# Designing a nanobody against a bacterial ribonuclease HI family protein

This site on a bacterial ribonuclease HI family protein poses a mixed chemical problem. Lysines and arginines lie beside hydrophobic side chains and exposed backbone, so a binder must accommodate charge, greasy surface and hydrogen-bonding groups close together.

Target sequence: MSPNKTIKVHTDGASRGNPGDAAIGIAVYDEYGNTIATYNEYIGKQTNNYSEYSALVKSLELLHNVEINYDKIEFYSDSELMVNQLTGKYIIRNERLRDLSLKFKEEIRILGKPFEIFHVSREDNKDADKLANEALNEVLKPKK

Starting nanobody: EVQLVESGGGLVQAGGSLRLSCVASGIKFSDDFVAWYRQPPGNERDWVATIFGNLRIYADSVKGRFTVSRDNAKNTLYLQMNSLEPEDTATYYCWDEEHFIWGQGTLVTVSS

Predicted structure:
């Protein structure tokens, strides 16, 4: 009765400096590529890696509010480091990133859906990247 | 008092199979992010496989040959290794991310 439906979540963290002014961007699509939700947020001064993890954790909060039915989640990030850390290929040694990783794991367990995490090129992550940069540009607007 | 203890290593001919076990004490594995790593002689420790909930992920070098599983009643993580190759020779470790602990390792030697 219910078809096997995949929801696709693209996340991006952007910063101007490392650390520097930082923001997150999130875009959620259904299996047909239709946009279900978008979100962006300035998150203060943060490292680039902290921003990438923050975007991922925030995306789970948004998924609690998604009204469509789905069976599986695919996460897409242009952060090779984060993807490798979340799959176990690399050990997370930074305490702040480890805290965010544990929060991600707690939240994904609450959702109770199978998931996969993929690394993609920056070009294939354009919508999330644009959302993050729009949040930065809004805060950093030149005064005239 | 939290410990992870691997066992099941040994000498095996190429093409053979072994099953490694990692028994946890002082914690429960049930929902932890747990992984197998291996350290070939004289080399860095490399990731092998991860289990977390229903997620099972494998390094490309072992995909199709190794299977990770767990038995929550026995608080044990398993690594089934089939079609072993000399390049699989290493000390194998289990690791629990939530508790940030390693086992002491079990040696696997694959001979030609």
């Amino acid at each position: 009765m219910s078809p096997n439906k995949t929801i696709k979540v693209h996340t991006d963290g952007a910063s101007r400096g490392n650390p520097g002014d930082a923001a997150i961007g999130i875009a959620v699509y259904d299996e047909y590529g239709n946009t279900i939700a978008t979100y962006n947020e300035y998150i203060g001064k943060q490292t680039n890696n902290y921003s990438e993890y923050s975007a991922l954790v925030k995306s789970l909060e948004l998924l609690h509010n998604v009204e469509i039915n789905y069976d599986k989640i695919e996460f897409y990030s242009d952060s090779e480091l984060m993807v490798n850390q979340l799959t176990g290929k690399y050990i997370i040694r930074n305490e702040r990133l480890r805290d965010l990783s544990l929060k991600f794991k707690e939240e994904i367990r609450i959702l109770g859906k199978p998931f996969e995490i993929f690394h993609v090129s920056r070009e294939d992550n354009k919508d999330a990247d644009k959302l993050a940069n729009e949040a930065l540009n809004e805060v950093l607007k030149p005064k005239k | 008092e939290v410990q992870l203890v691997e066992s099941g290593g040994g000498l095996v001919q190429a093409g053979g199979s072994l099953r490694l076990s990692c028994v946890a004490s002082g914690i429960k594995f049930s929902d932890d992010f747990v992984a197998w790593y291996r350290q070939p002689p004289g080399n860095e420790r490399d990731w092998v496989a991860t289990i977390f909930g229903n997620l099972r992920i494998y390094a490309d070098s072992v995909k199709g040959r190794f299977t990770v599983s767990r038995d929550n009643a026995k608080n044990t993580l398993y690594l089934q290794m089939n079609s072993l190759e000399p390049e699989d020779t290493a000390t194998y470790y289990c690791w629990d991310e939530e508790h940030f602990i390693w086992g002491q390792g079990t040696l696997v030697t694959v001979s030609s």

All structures and effects here come from computational prediction rather than measurement. Numbering runs sequentially along each chain, without an antibody numbering scheme. Each variant is built from and compared with the working design, the best one so far.

## F52D

Does F52D compromise recognition of the target?

Prediction: Yes, severely. The binder's Phe52, in CDR2, rests against the target's Lys105, Ile108 and Phe115. With aspartate, no reliable complex emerges. A short, charged side chain probably suits this largely hydrophobic patch poorly, despite the nearby lysine. Phe52 stays.

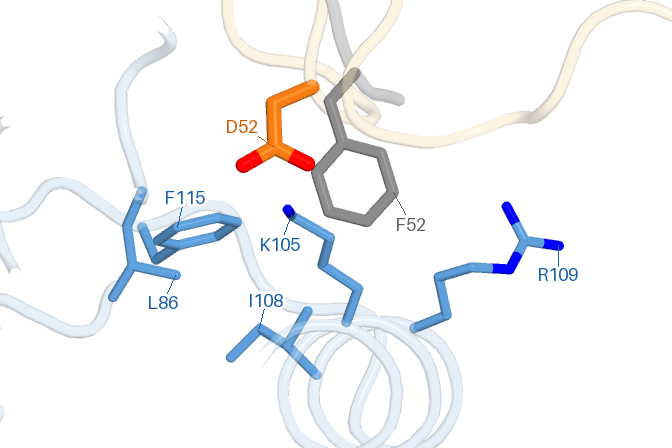
F52D laid onto the earlier design's pose near Lys105, Ile108 and Phe115, with the old side chain gray, the new one orange and target residues blue. In every panel, a dashed line is a polar contact in that particular model; the text goes by what most predictions agree on, which may be fewer bonds.

## F52G

What does F52G mean for binding?

Prediction: Greatly reduced binding. Glycine removes the ring without adding charge, and the pose again becomes uncertain. Together, these variants suggest that the position needs hydrophobic bulk. The edit is dropped.

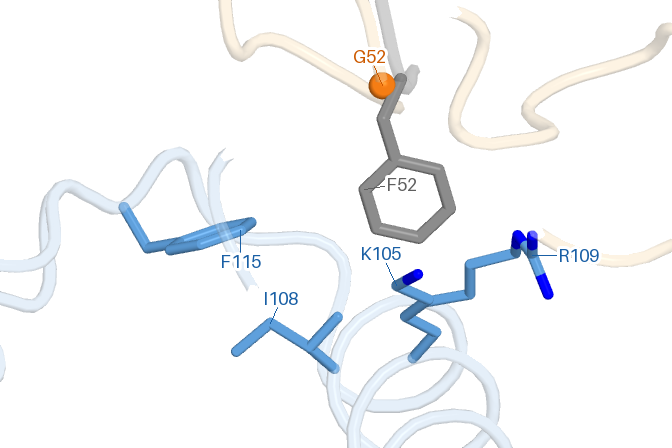
F52G beside the target's Lys105, Ile108 and Phe115.

## F33I

Does F33I help, hurt or make no difference?

Prediction: It hurts. The binder's Phe33, in CDR1, lies against the target's Leu86, Thr87, Gly88 and Lys105. Isoleucine leaves the placement unresolved. It is also hydrophobic, so its shape, branched close to the backbone, may be the difficulty. Phe33 stays.

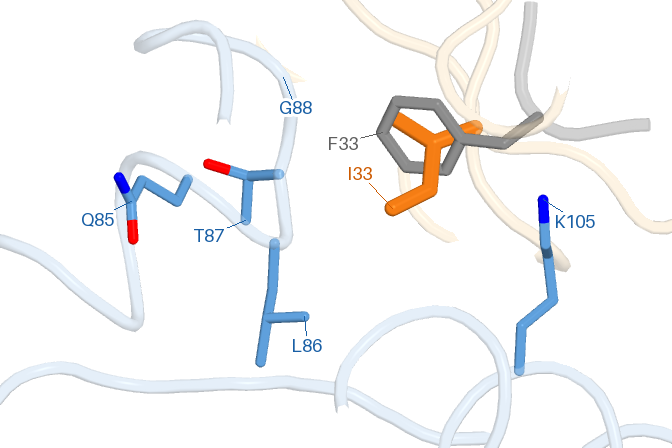
F33I near the target's Leu86, Thr87, Gly88 and Lys105.

## F33Y

Does F33Y compromise recognition?

Prediction: Yes. Tyrosine keeps the ring, yet gives no dependable pose. The added hydroxyl may be hard to accommodate against the target's Leu86 to Gly88 stretch. The working design is unchanged.

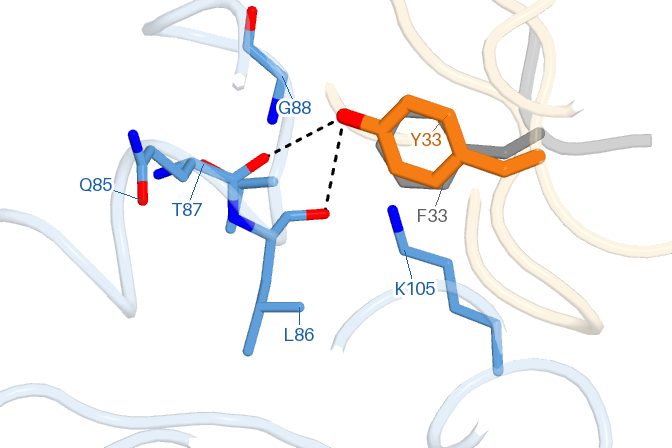
F33Y near the target's Leu86, Thr87, Gly88 and Lys105.

## G53L

How does G53L affect binding?

Prediction: Enhanced binding. The binder's Gly53, in CDR2, has no consistent target contact, whereas leucine reaches the target's Arg109 and Phe115. The neighbouring binder residue Asn54 also gains a hydrogen bond to the Phe115 backbone. Covering more of this patch apparently outweighs the CDR3 contacts lost with the target's Ile91 and Arg98. G53L joins the working design.

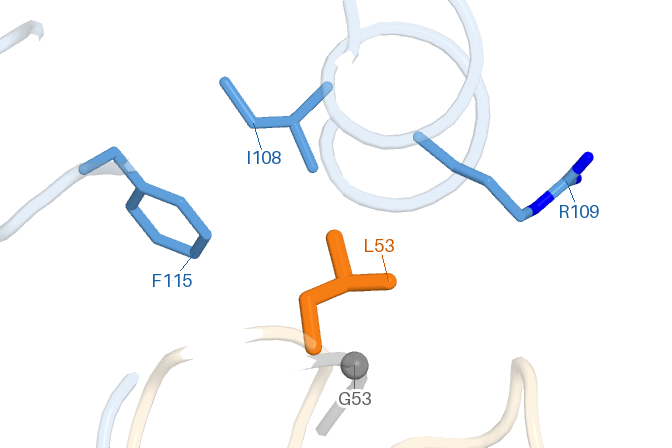
G53L beside the target's Ile108, Arg109 and Phe115.

## I57W

Is I57W helpful, harmful or neutral?

Prediction: About neutral. Both side chains at this CDR2 position touch the target's Thr87. The larger ring finds no new partner, while the binder's Leu53 and Asn54 lose contacts around the target's Pro114 and Phe115. Ile57 stays.

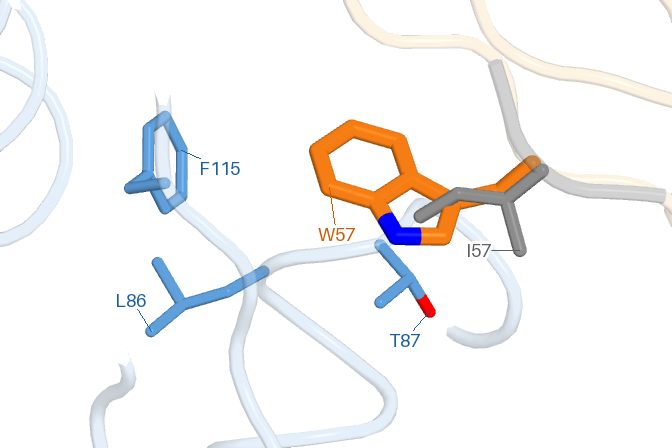
I57W near the target's Leu86, Thr87 and Phe115.

## N54Y/E97T/F100I

Does N54Y/E97T/F100I compromise recognition?

Prediction: Yes, severely. In the working design, Asn54 meets the target's Pro114 and Phe115, while in CDR3, Glu97 forms a salt bridge with Lys105 and Phe100 leans on Arg98. The variant has no trustworthy pose. Losing the acid could matter, but the three effects cannot be separated. None is kept.

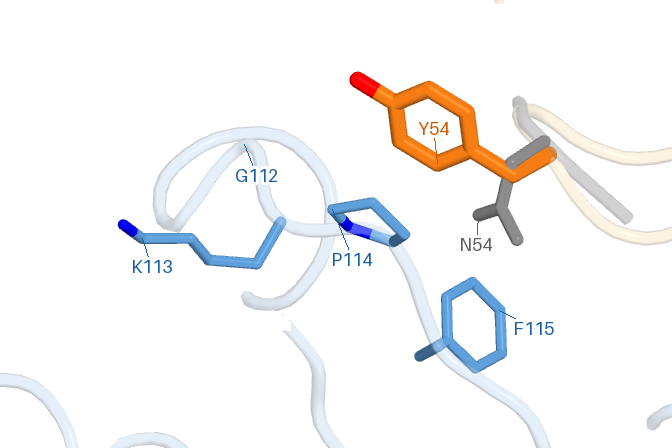
N54Y, one edit of this variant, near the target's Pro114 and Phe115.

## F33Y with Leu53 present

What does F33Y do to binding in this background?

Prediction: Greatly reduced binding. Tyr33 now hydrogen-bonds to the target backbone at Leu86, Thr87 and Gly88, but the binder's Leu53 loses Phe115. The new bonds may not repay the cost of burying a hydroxyl and disturbing nearby packing. Phe33 stays.

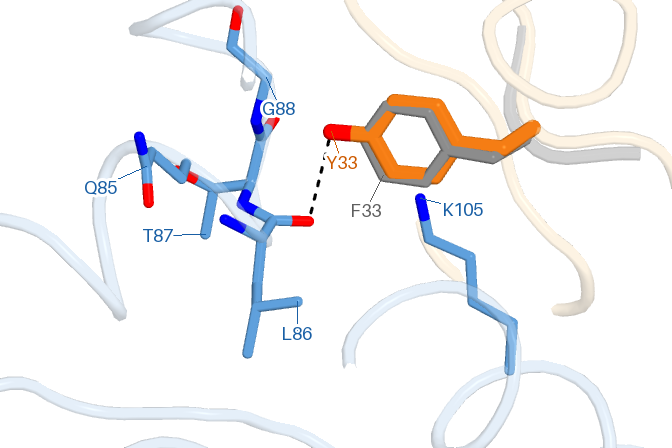
F33Y beside the target's Leu86, Thr87, Gly88 and Lys105.

## E97M

Does E97M help, hurt or make no difference?

Prediction: It hurts. Glu97 pairs with the target's Lys105 and makes a backbone hydrogen bond to Arg98. Methionine only grazes Gln85 and Lys105, and the binder's Leu53 loses Arg109 and Phe115. This single edit suggests that negative charge matters here, so Glu97 stays.

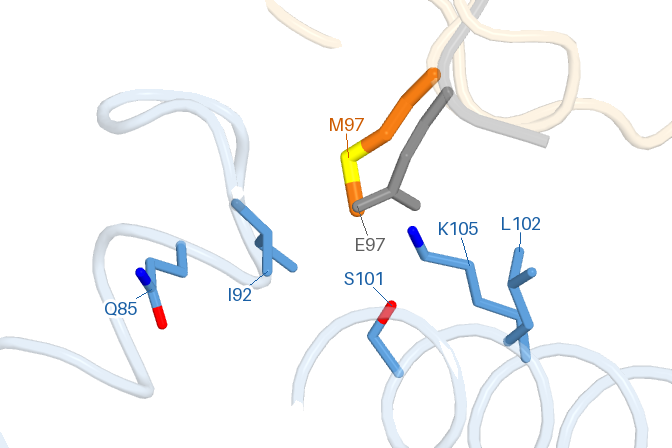
E97M near the target's Gln85 and Lys105.

## F33L/I57W/F100R

Does F33L/I57W/F100R compromise recognition?

Prediction: No, recognition improves. Arg100 keeps the contact with the target's Arg98 and adds a salt bridge to Glu95, which may offset having like charges close together. Leu33 retains only Lys105, and Trp57 still meets Thr87.

Elsewhere, the binder's Tyr37 gains a hydrogen bond to the Lys89 backbone, and Trp95 and Glu98 recover Ile91 and Arg98, respectively, although Leu53 and Asn54 lose contacts. I57W alone is about neutral, and the other edits are not isolated. All three are carried forward.

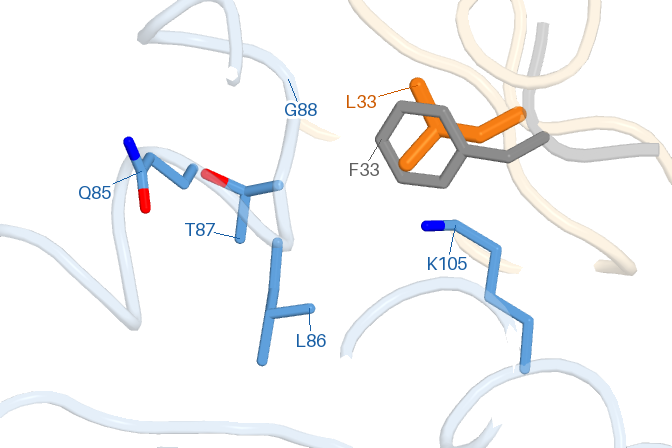
F33L, one edit of this variant, near the target's Leu86, Gly88 and Lys105.

## F52V/L55I/H99S

How does F52V/L55I/H99S affect binding?

Prediction: Reduced binding. Val52 keeps the target's Lys105 but loses Phe115, which Ile55 in CDR2 touches just as leucine does. Ser99 gives up a faint contact with Arg98, and the binder's Glu98 loses its salt bridge to Arg109. A need for bulk at position 52 would fit, though any of the edits could contribute. All are dropped.

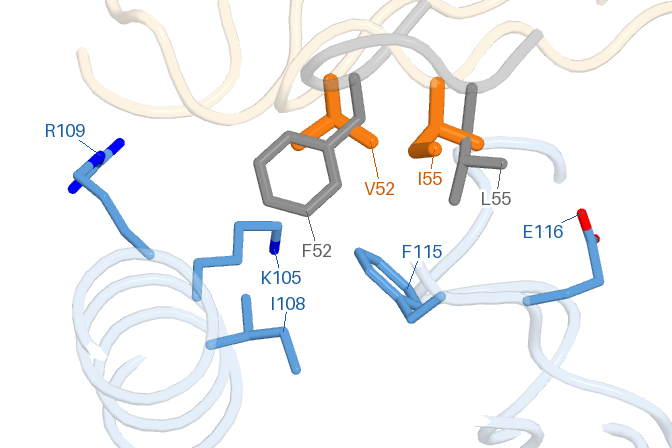
F52V and L55I near the target's Lys105, Ile108 and Phe115.

## L33P/F52Y/L55V

Is L33P/F52Y/L55V helpful, harmful or neutral?

Prediction: Very harmful. Pro33 still touches the target's Lys105 and Val55 still touches Phe115. Tyr52 even adds Ile108 and a hydrogen bond to the Lys105 backbone. However, the binder's Asp31 and Glu97 lose their salt bridges to Arg109 and Lys105. Proline or the new hydroxyl might disturb the loops, but the cause is unresolved. None is kept.

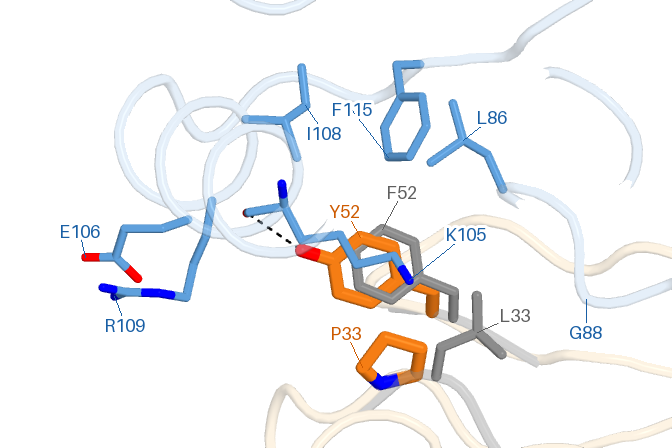
F52Y and L33P near the target's Lys105, Ile108 and Phe115.

## N54H/E97D/E98D

Does N54H/E97D/E98D compromise recognition?

Prediction: No, recognition improves. Asp97 preserves the salt bridge with the target's Lys105. Asp98 pairs with both Lys105 and Arg109, where glutamate pairs only with Arg109. His54, like Asn54 at this stage, has no stable contact, and Leu33 eases away from Lys105. Shorter acids may fit this basic helix better, though no edit is tested alone. All three enter the working design.

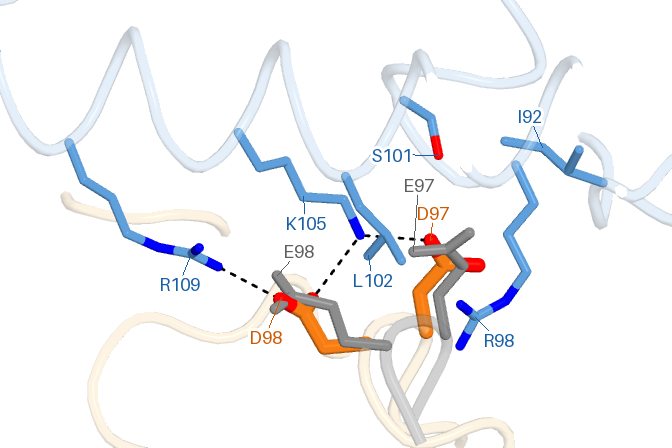
E97D and E98D near the target's Arg98, Lys105 and Arg109.

## D31I/L33R/D97N

What does D31I/L33R/D97N mean for binding?

Prediction: Greatly reduced binding. In the working design, Asp31 of CDR1 contacts the target's Arg109, Asp97 pairs with Lys105, and Leu33 brushes Lys105 and the Leu86 to Gly88 stretch. The variant cannot be placed reliably. Removing two acids and adding an arginine plausibly clashes with this positive surface. The set is dropped.

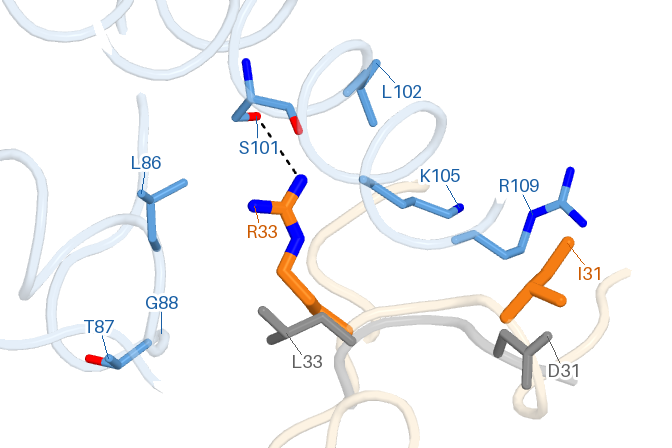
D31I and L33R near the target's Gly88, Lys105 and Arg109.

## L33S

Does L33S help, hurt or make no difference?

Prediction: It hurts. Leucine's light contacts shrink to a faint one with the target's Lys105. The binder's Tyr37 loses its bond to Lys89, and Asp98 no longer lies snugly against Lys105. Even loosely fitted, leucine may usefully fill space and support its neighbours. Leu33 stays.

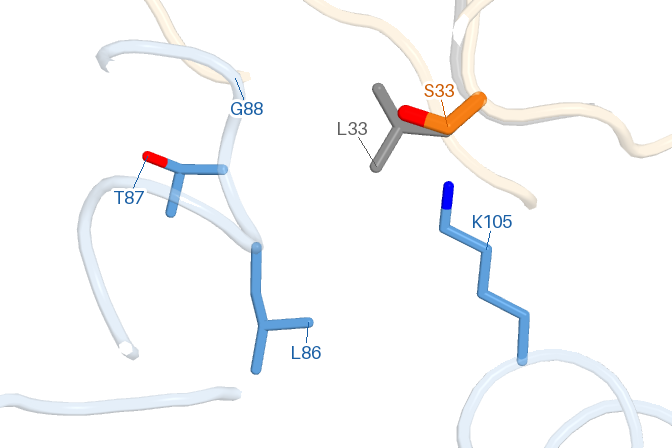
L33S near the target's Leu86, Gly88 and Lys105.

## L55A

Does L55A compromise recognition?

Prediction: No, recognition improves. Leu55 touches the target's Phe115 and Glu116, while alanine keeps only Phe115. The binder's Trp57 now reaches Phe115 too, Leu53 regains Arg109 and Leu33 settles against Lys105, although Tyr37 loses its bond to Lys89. The smaller side chain probably lets its neighbours approach more closely. L55A is kept.

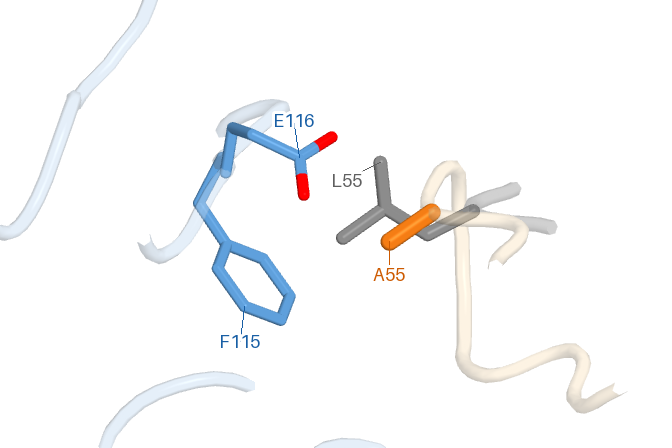
L55A beside the target's Phe115 and Glu116.

## The resulting design

The best design carries F33L/G53L/N54H/L55A/I57W/E97D/E98D/F100R. It is predicted to bind far better than the starting nanobody, with a confidently modelled interface.

Final sequence: EVQLVESGGGLVQAGGSLRLSCVASGIKFSDDLVAWYRQPPGNERDWVATIFLHARWYADSVKGRFTVSRDNAKNTLYLQMNSLEPEDTATYYCWDDDHRIWGQGTLVTVSS

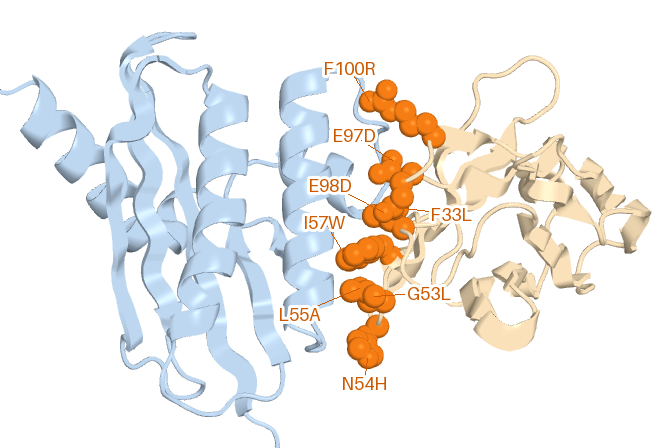
The final complex, with the target pale blue, the binder pale orange and side chains that differ from the start as orange spheres.

## What this target wants from a binder

The predictions favor hydrophobic cover over the target's Ile108, Phe115 and the stems of Lys105 and Arg109. The binder's Phe52 is central, with leucine at 53 and a small residue at 55 that appears to leave room for Trp57. Position 33 suits phenylalanine or, alongside other edits, leucine.

They also favor acids at binder positions 97 and 98, facing Lys105 and Arg109, with Asp31 nearby. Arg100 pairs with the target's Glu95, though its separate value is untested. The binder's unedited Tyr37, Trp47 and Thr50 hydrogen-bond to the target backbone at Thr87 and Gly88, while Tyr37, Trp95 and Trp102 cover Ile91.

The modelled results argue against aspartate or glycine at 52, against isoleucine, tyrosine or serine at 33, and against removing the acid at 97.